The target is an ABM domain-containing protein from the fungal order Hymenochaetales, and the sequence used here may be just one domain of it. The site is a helical stretch together with a neighbouring strand and loops, and the binder is a nanobody. All structures and binding outcomes below come from computational prediction, not from measurement.

Target sequence: MASTPDAFSNKVILVAQVSAKPGKGDDLQRYLTAIHKFSNSDGEPGCLTFRTSRSGDKFVVFEEYADKAAVAKHFEGEQFKAFVAAAPEIAEGGPTLAYYEEFTSA

Starting nanobody: EVQLVESGGGLVQAGGSLRLSCVASGISIRIYMMAWYRQPPGNERDWVATIFNKIPVSADSVKGRFTVSRDNAKNTLYLQMNSLEPEDTATYYCWDWRHNIWGQGTLVTVSS

Residues are numbered sequentially along each chain, not by an antibody scheme. At the outset, the binder's CDR2 residues Phe52, Ile55 and Val57 gather around target Phe75, while framework Trp47 lies against target Lys81, Val84 and Ala85. In CDR3, Trp97 covers target Phe83, Val84, Gly94 and Pro95. Each mutant is compared with the parent sequence, meaning the best design so far, and every edit is on the binder.

In this binder, Ser58→Asp + Arg98→Gly makes no appreciable difference to predicted binding. Position 58 hydrogen-bonds to target Lys81 through its backbone, which aspartate does just as serine did. Arg98 only grazes target Gly93, Gly94 and Thr96, so glycine seems to give up little. The parent sequence stays.

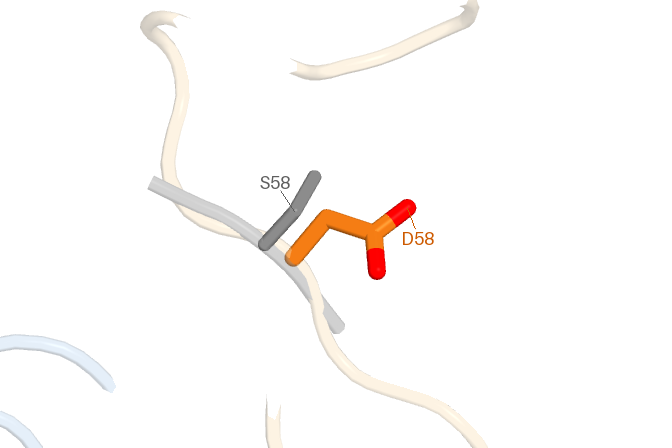
Ser58→Asp has no target residue near enough to draw; in the close-ups, old side chains are gray, new ones orange and target residues blue. The close-ups each come from a single predicted structure, whose polar contacts are dashed; the text goes by what most predictions agree on, which may be fewer bonds.

With Thr50→Tyr + Asn100→Leu, predicted affinity falls, and the edits are dropped. The parent's Thr50 rests on target Val84, and Asn100 brushes target Lys21. The mutant cannot be placed reliably, so its contacts are unknown. A large ring may crowd position 50, or leucine may be a poor neighbour for a charged lysine.

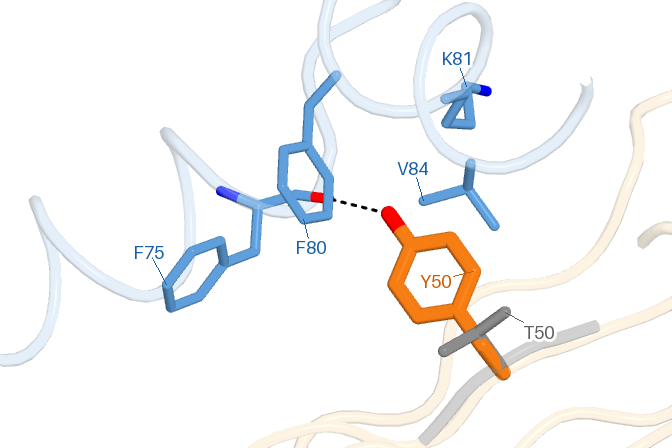
Thr50→Tyr is shown with target Phe75, Phe80, Lys81 and Val84.

Between the parent sequence and the Ile31→Ser + Asn100→Thr mutant, the prediction favors neither. Ser31 in CDR1 hydrogen-bonds to target Ser3, which isoleucine hardly reached, and Thr100 leaves target Lys21 for Glu92. The binder's Trp95 meanwhile loses target Ala87. Small polar residues appear acceptable at these edges, but the parent remains.

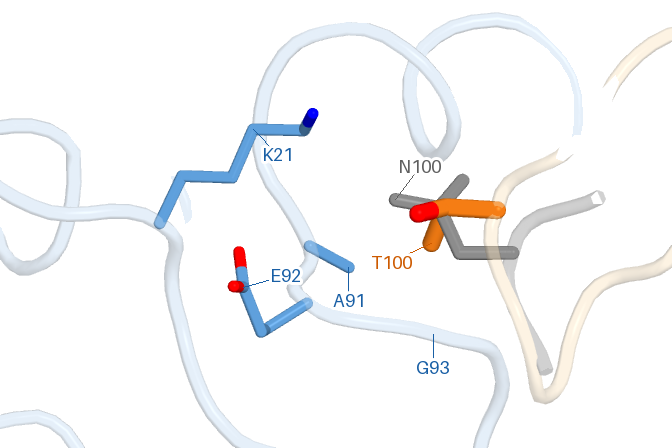
Asn100→Thr is shown with target Lys21, Ala91, Glu92 and Gly93.

Ile31→Tyr + Asn53→Tyr + Asn100→Ser leaves modelled binding about the same and is not kept. Tyr31 leans on target Ser3. Tyr53 extends asparagine's contact with target Thr4 to Pro5 and Asp6, hydrogen-bonding to the latter, and Ser100 bonds to the target's Gly93 backbone. Trp95 again loses target Ala87. Extra contacts around the rim evidently need not improve a design.

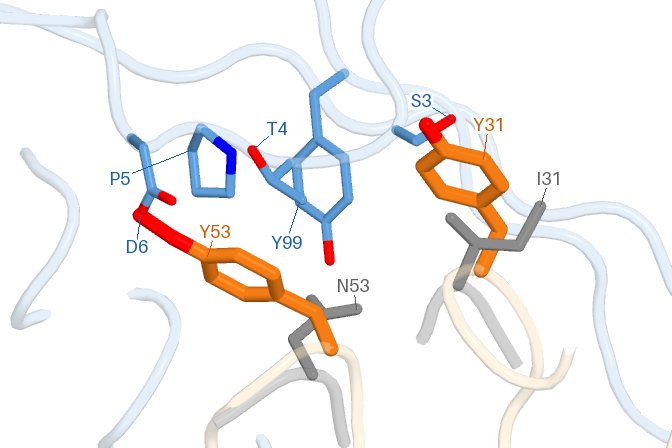
Asn53→Tyr and Ile31→Tyr are shown with target Ser3, Thr4, Pro5, Asp6 and Tyr99.

The binder next receives Asn53→Asp + Ile55→Val + Asn100→Asp, and its predicted affinity rises. Asp53 keeps the contact with target Thr4, while the shorter Val55 holds target Phe75 but gives up Ala72. Asp100 turns a glancing approach to target Lys21 into a salt bridge. That charge pairing is a plausible source of the gain, though no edit is tested alone. This mutant becomes the parent sequence.

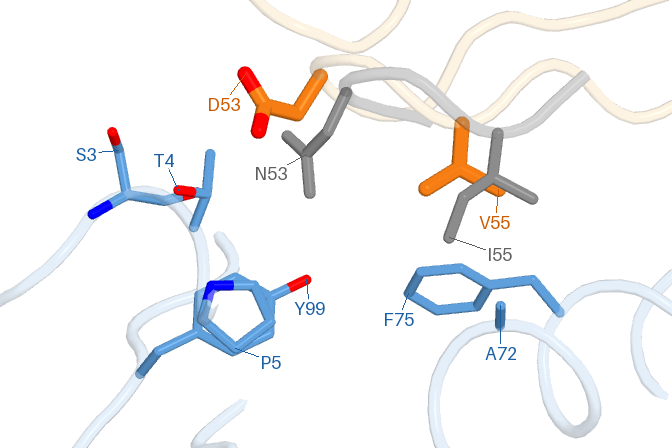
Asn53→Asp and Ile55→Val are shown with target Thr4, Ala72, Phe75 and Tyr99.

Of the parent sequence and the Phe52→Asn + Arg98→Leu mutant, the parent is by far the better predicted binder and is retained. Phe52 sits against target Phe75, Phe80 and Val84, whereas Arg98 skims target Gly93 and Gly94. No dependable model of the mutant complex emerges. Replacing a ring with a small polar amide in so hydrophobic a patch is the likelier cause, but Leu98 may contribute.

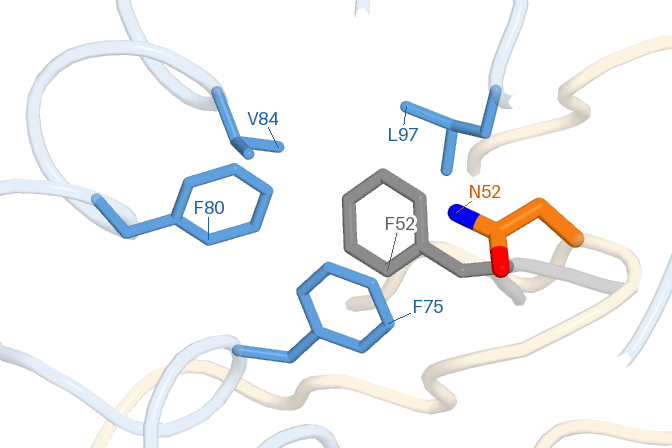
Phe52→Asn, laid onto the earlier design's pose, is shown with target Phe75, Phe80, Val84 and Leu97.

Arg30→Ala + Ile31→Asp + Phe52→Tyr has little effect on predicted binding. Position 30 stays clear of the target, and Asp31 only just reaches target Ala2. Tyr52 keeps target Phe75 but trades Phe80 and Val84 for Leu97 and Tyr99, donating or accepting a hydrogen bond with the last. Preserving the ring seems to make this shift tolerable. The parent is unchanged.

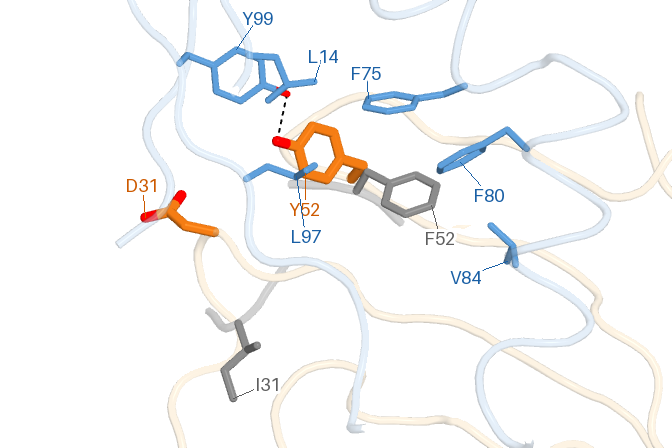
Phe52→Tyr and Ile31→Asp are shown with target Phe75, Phe80, Val84, Leu97 and Tyr99.

Under Tyr32→Ser + Lys54→Arg + Asp100→Leu, expected affinity declines, so the parent stays. Tyr32 has no steady contact, but Lys54 and Asp100 form salt bridges with target Asp6 and Lys21, respectively. The mutant's placement is uncertain. Arginine preserves the positive charge, while leucine cannot pair with lysine, which casts suspicion on Leu100 without settling the matter.

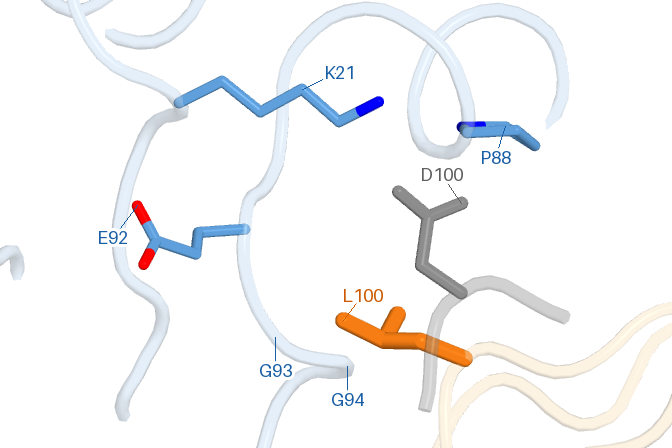
Asp100→Leu is shown with target Lys21, Pro88, Glu92, Gly93 and Gly94.

Set against the Asp53→Trp + Val57→Glu mutant, the parent sequence is predicted to bind much better, and it stands. Its Asp53 touches target Thr4 and its Val57 lies along target Lys81; the mutant yields no trustworthy arrangement. Position 53 has already accepted tyrosine, so the charge brought by Glu57 near the hydrophobic face is suspect, although tryptophan could also be too bulky.

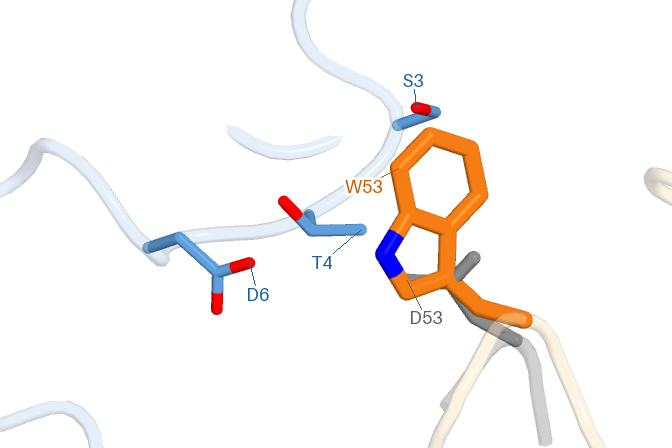
Asp53→Trp, laid onto the earlier design's pose, is shown with target Ser3, Thr4 and Asp6.

Phe52→Trp + Lys54→Tyr + Arg98→Lys scarcely alters computed binding and is left behind. Trp52 retains target Phe75, Phe80 and Val84 and adds Pro95 and Leu97, so the patch apparently has room for a larger ring. Tyr54 exchanges the salt bridge to target Asp6 for packing on Pro5 and Tyr99. Lys98 is as peripheral as arginine, and Asp53 loses target Thr4.

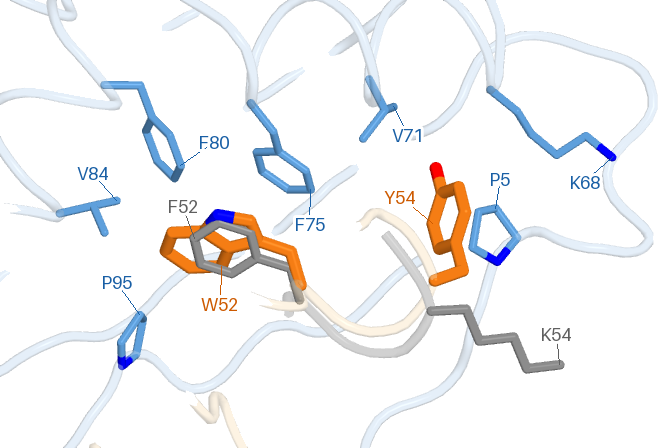
Phe52→Trp and Lys54→Tyr are shown with target Pro5, Phe75, Phe80, Val84 and Pro95.

Through Met33→Ile + Phe52→Tyr, predicted affinity rises sharply, giving a new parent sequence. In CDR1, Ile33 contacts target Leu97 where methionine met Pro95. Tyr52 keeps target Phe75 and Phe80 but releases Val84. Elsewhere, the binder's Lys63 gains a salt bridge to target Glu76, and Trp97 loses target Phe83. Tyr52 brought no gain with other partners, so the branched, less flexible isoleucine, or the pair together, may be responsible. The contacts alone do not explain so large a change.

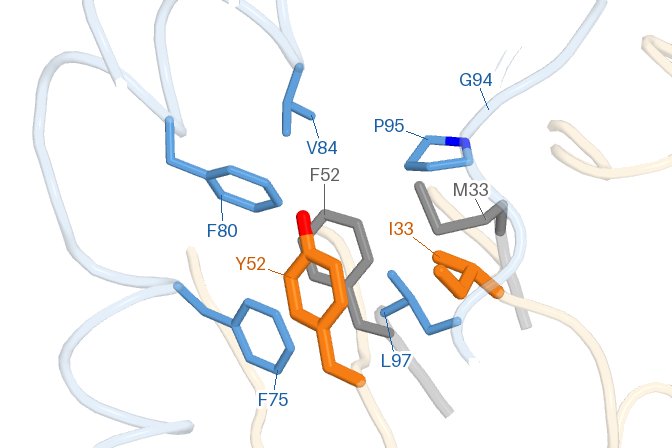
Phe52→Tyr and Met33→Ile are shown with target Phe75, Phe80, Val84, Pro95 and Leu97.

Between the parent sequence and the Ile31→Gly + Lys54→Asp + Trp97→Met mutant, the prediction strongly favors the parent, which is kept. Position 31 makes no steady contact either way, and Asp54 forfeits lysine's salt bridge to target Asp6. Met97 retains target Gly94 and Pro95, including the backbone hydrogen bond to Gly94, but misses Val84. Binder Ser58 and Lys63 also lose their links to target Lys81 and Glu76. A thin, flexible chain may be unable to replace tryptophan's broad ring.

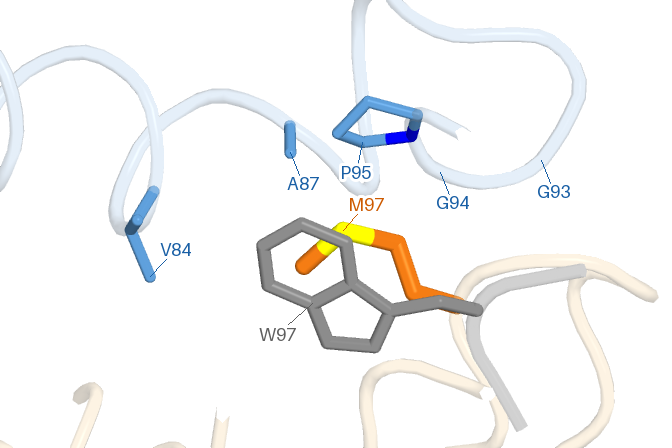
Trp97→Met is shown with target Val84, Ala87, Gly93, Gly94 and Pro95.

In this binder, Ile31→Phe + Lys54→Asn leaves predicted binding essentially level, and the parent stays. Phe31 reaches the target's N-terminus, touching Met1 and making a backbone hydrogen bond with Ala2. Asn54 loses the bridge to target Asp6. Unless these effects cancel, that bridge is dispensable, which points toward Met97 as the trouble in the previous mutant.

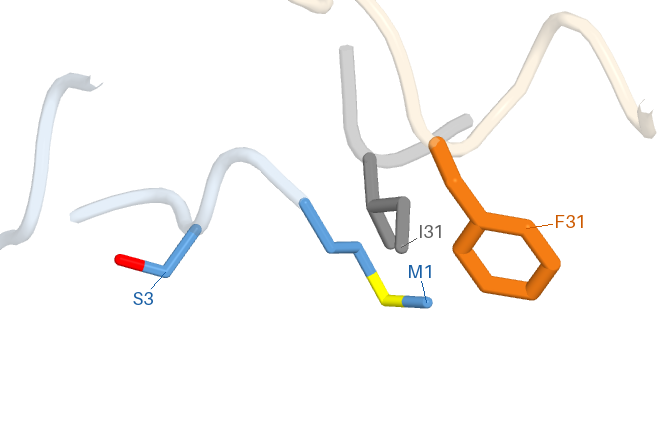
Ile31→Phe is shown with target Met1 and Ser3.

With Ile31→Ser + Trp97→Tyr, modelled affinity drops steeply, and the edits are discarded. Ser31, like isoleucine, stays off the target. Tyr97 keeps target Gly94 and Pro95 but replaces packing on Val84 with a hydrogen bond to its backbone, and Lys63 loses target Glu76. Since Ser31 was tolerated earlier, the inference is that position 97 needs tryptophan's larger nonpolar surface.

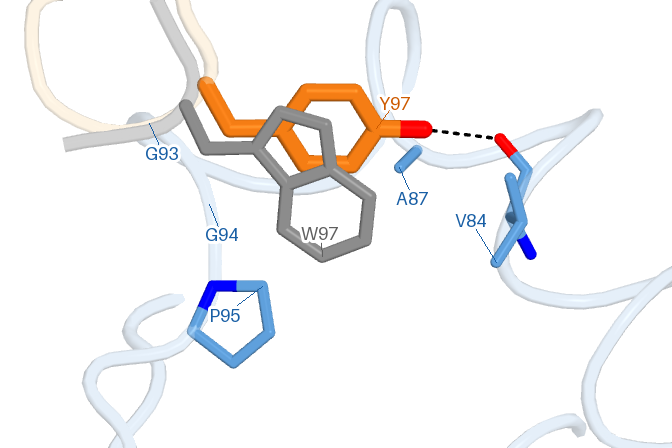
Trp97→Tyr is shown with target Val84, Ala87, Gly93, Gly94 and Pro95.

Of the parent sequence and the Thr50→Asp + Arg98→Glu mutant, the parent is predicted to be much the stronger binder and continues. Asp50, like threonine in this parent, grazes target Val84, while Glu98 loses arginine's contact with target Thr96 and just brushes Gly94. Tyr52 shifts from target Phe80 toward Leu97 and Tyr99; Ile33 loses target Leu97, and Val57 loses target Phe75. An unpaired charge beside the hydrophobic patch may unsettle the packing, though either edit could be responsible.

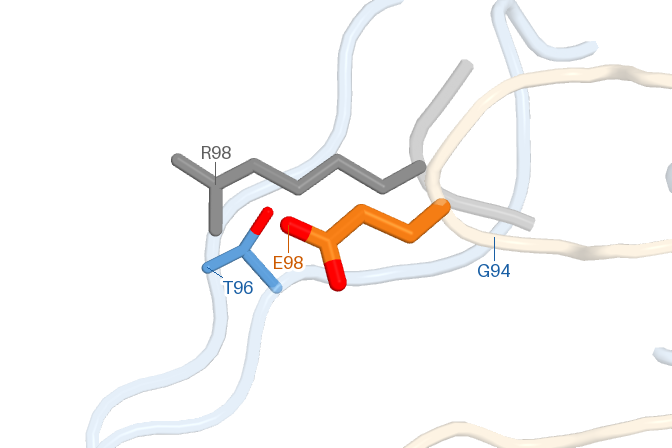
Arg98→Glu is shown with target Gly94 and Thr96.

Val57→Leu + Trp97→Met greatly reduces predicted binding and is not adopted. Leu57 adds target Phe80 to valine's contacts with Phe75 and Glu76, but Met97 again misses target Val84. Binder Ser58 and Asp60 detach from target Lys81, and Lys63 from target Glu76. Tryptophan's removal is shared with two earlier large declines, so it is the likely cause, and leucine's own effect remains unknown.

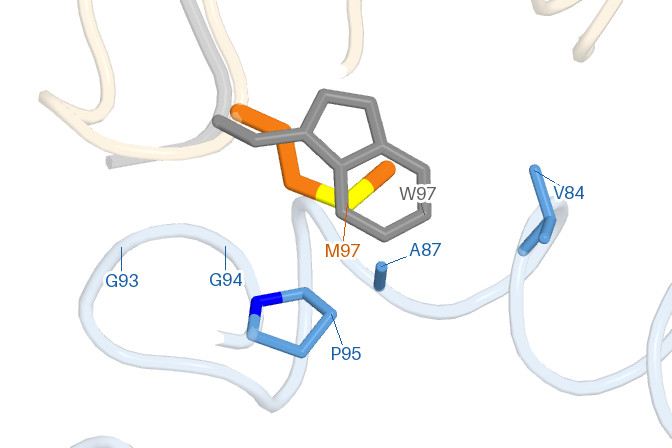
Trp97→Met is shown with target Val84, Ala87, Gly93, Gly94 and Pro95.

When the binder is modified by Lys54→Asp + Val57→Ile, its predicted affinity climbs steeply, and the edits are carried forward. Ile57 keeps target Phe75 and Glu76 and adds Phe80, Lys81 and Val84, while Asp54 gives up target Asp6. Binder Tyr37 gains a hydrogen bond to the target's Ala85 backbone, Thr50 settles on target Val84, and Ile33 moves from target Leu97 to Pro95. Asp53 leaves target Thr4 and its unfavorable neighbour Asp6. Isoleucine's extra carbon plausibly fills out the helical contact, although Asp54 may help by repositioning the loop.

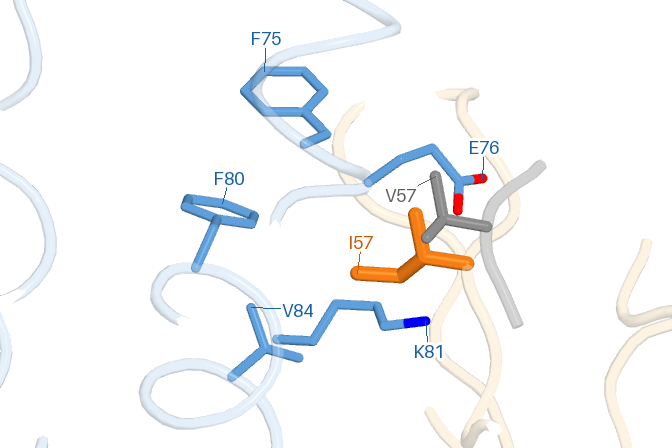
Val57→Ile is shown with target Phe75, Glu76, Phe80, Lys81 and Val84.

This mutant is the best design overall, with a confidently modelled interface and far better predicted binding than the start. It carries Met33→Ile + Phe52→Tyr + Asn53→Asp + Lys54→Asp + Ile55→Val + Val57→Ile + Asn100→Asp.

Final nanobody: EVQLVESGGGLVQAGGSLRLSCVASGISIRIYIMAWYRQPPGNERDWVATIYDDVPISADSVKGRFTVSRDNAKNTLYLQMNSLEPEDTATYYCWDWRHDIWGQGTLVTVSS

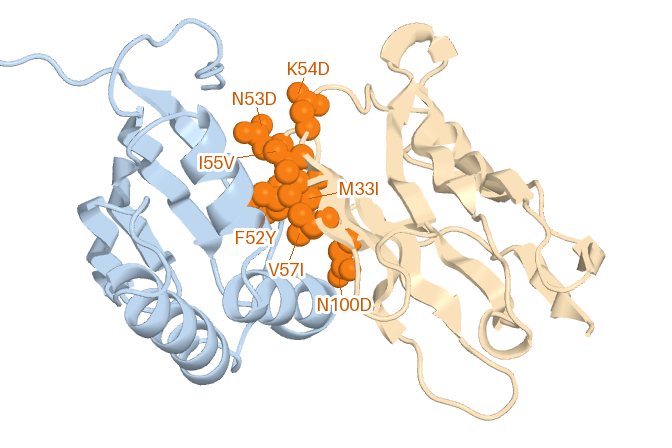
The whole final complex is shown with the target pale blue, the binder pale orange and side chains that differ from the start as orange spheres.

For this target, the predictions favor close hydrophobic coverage of Phe75, Phe80, Val84 and Pro95. On the binder, that means an aromatic ring at 52, branched nonpolar residues at 33, 55 and 57, and above all tryptophan at 97, which ends up spanning target Phe83, Ala87, Ala91 and Gly93 through Pro95. Binder Tyr37, Trp47, Trp95 and Trp102 complete the contact along target Lys81 to Pro88, though they are never varied.

At the rim, the favored design pairs binder Asp100 with target Lys21 and binder Asp60 with target Lys81, and hydrogen-bonds binder Asp53 to target Tyr99. Added contacts with the target's N-terminus bring no evident gain, and binder positions 31 and 54 accept varied side chains. The predictions argue against replacing Trp97 and, less firmly because the edits come in combinations, against losing the ring at 52, bulk or charge at 50, an acid at 57, and leucine at 100.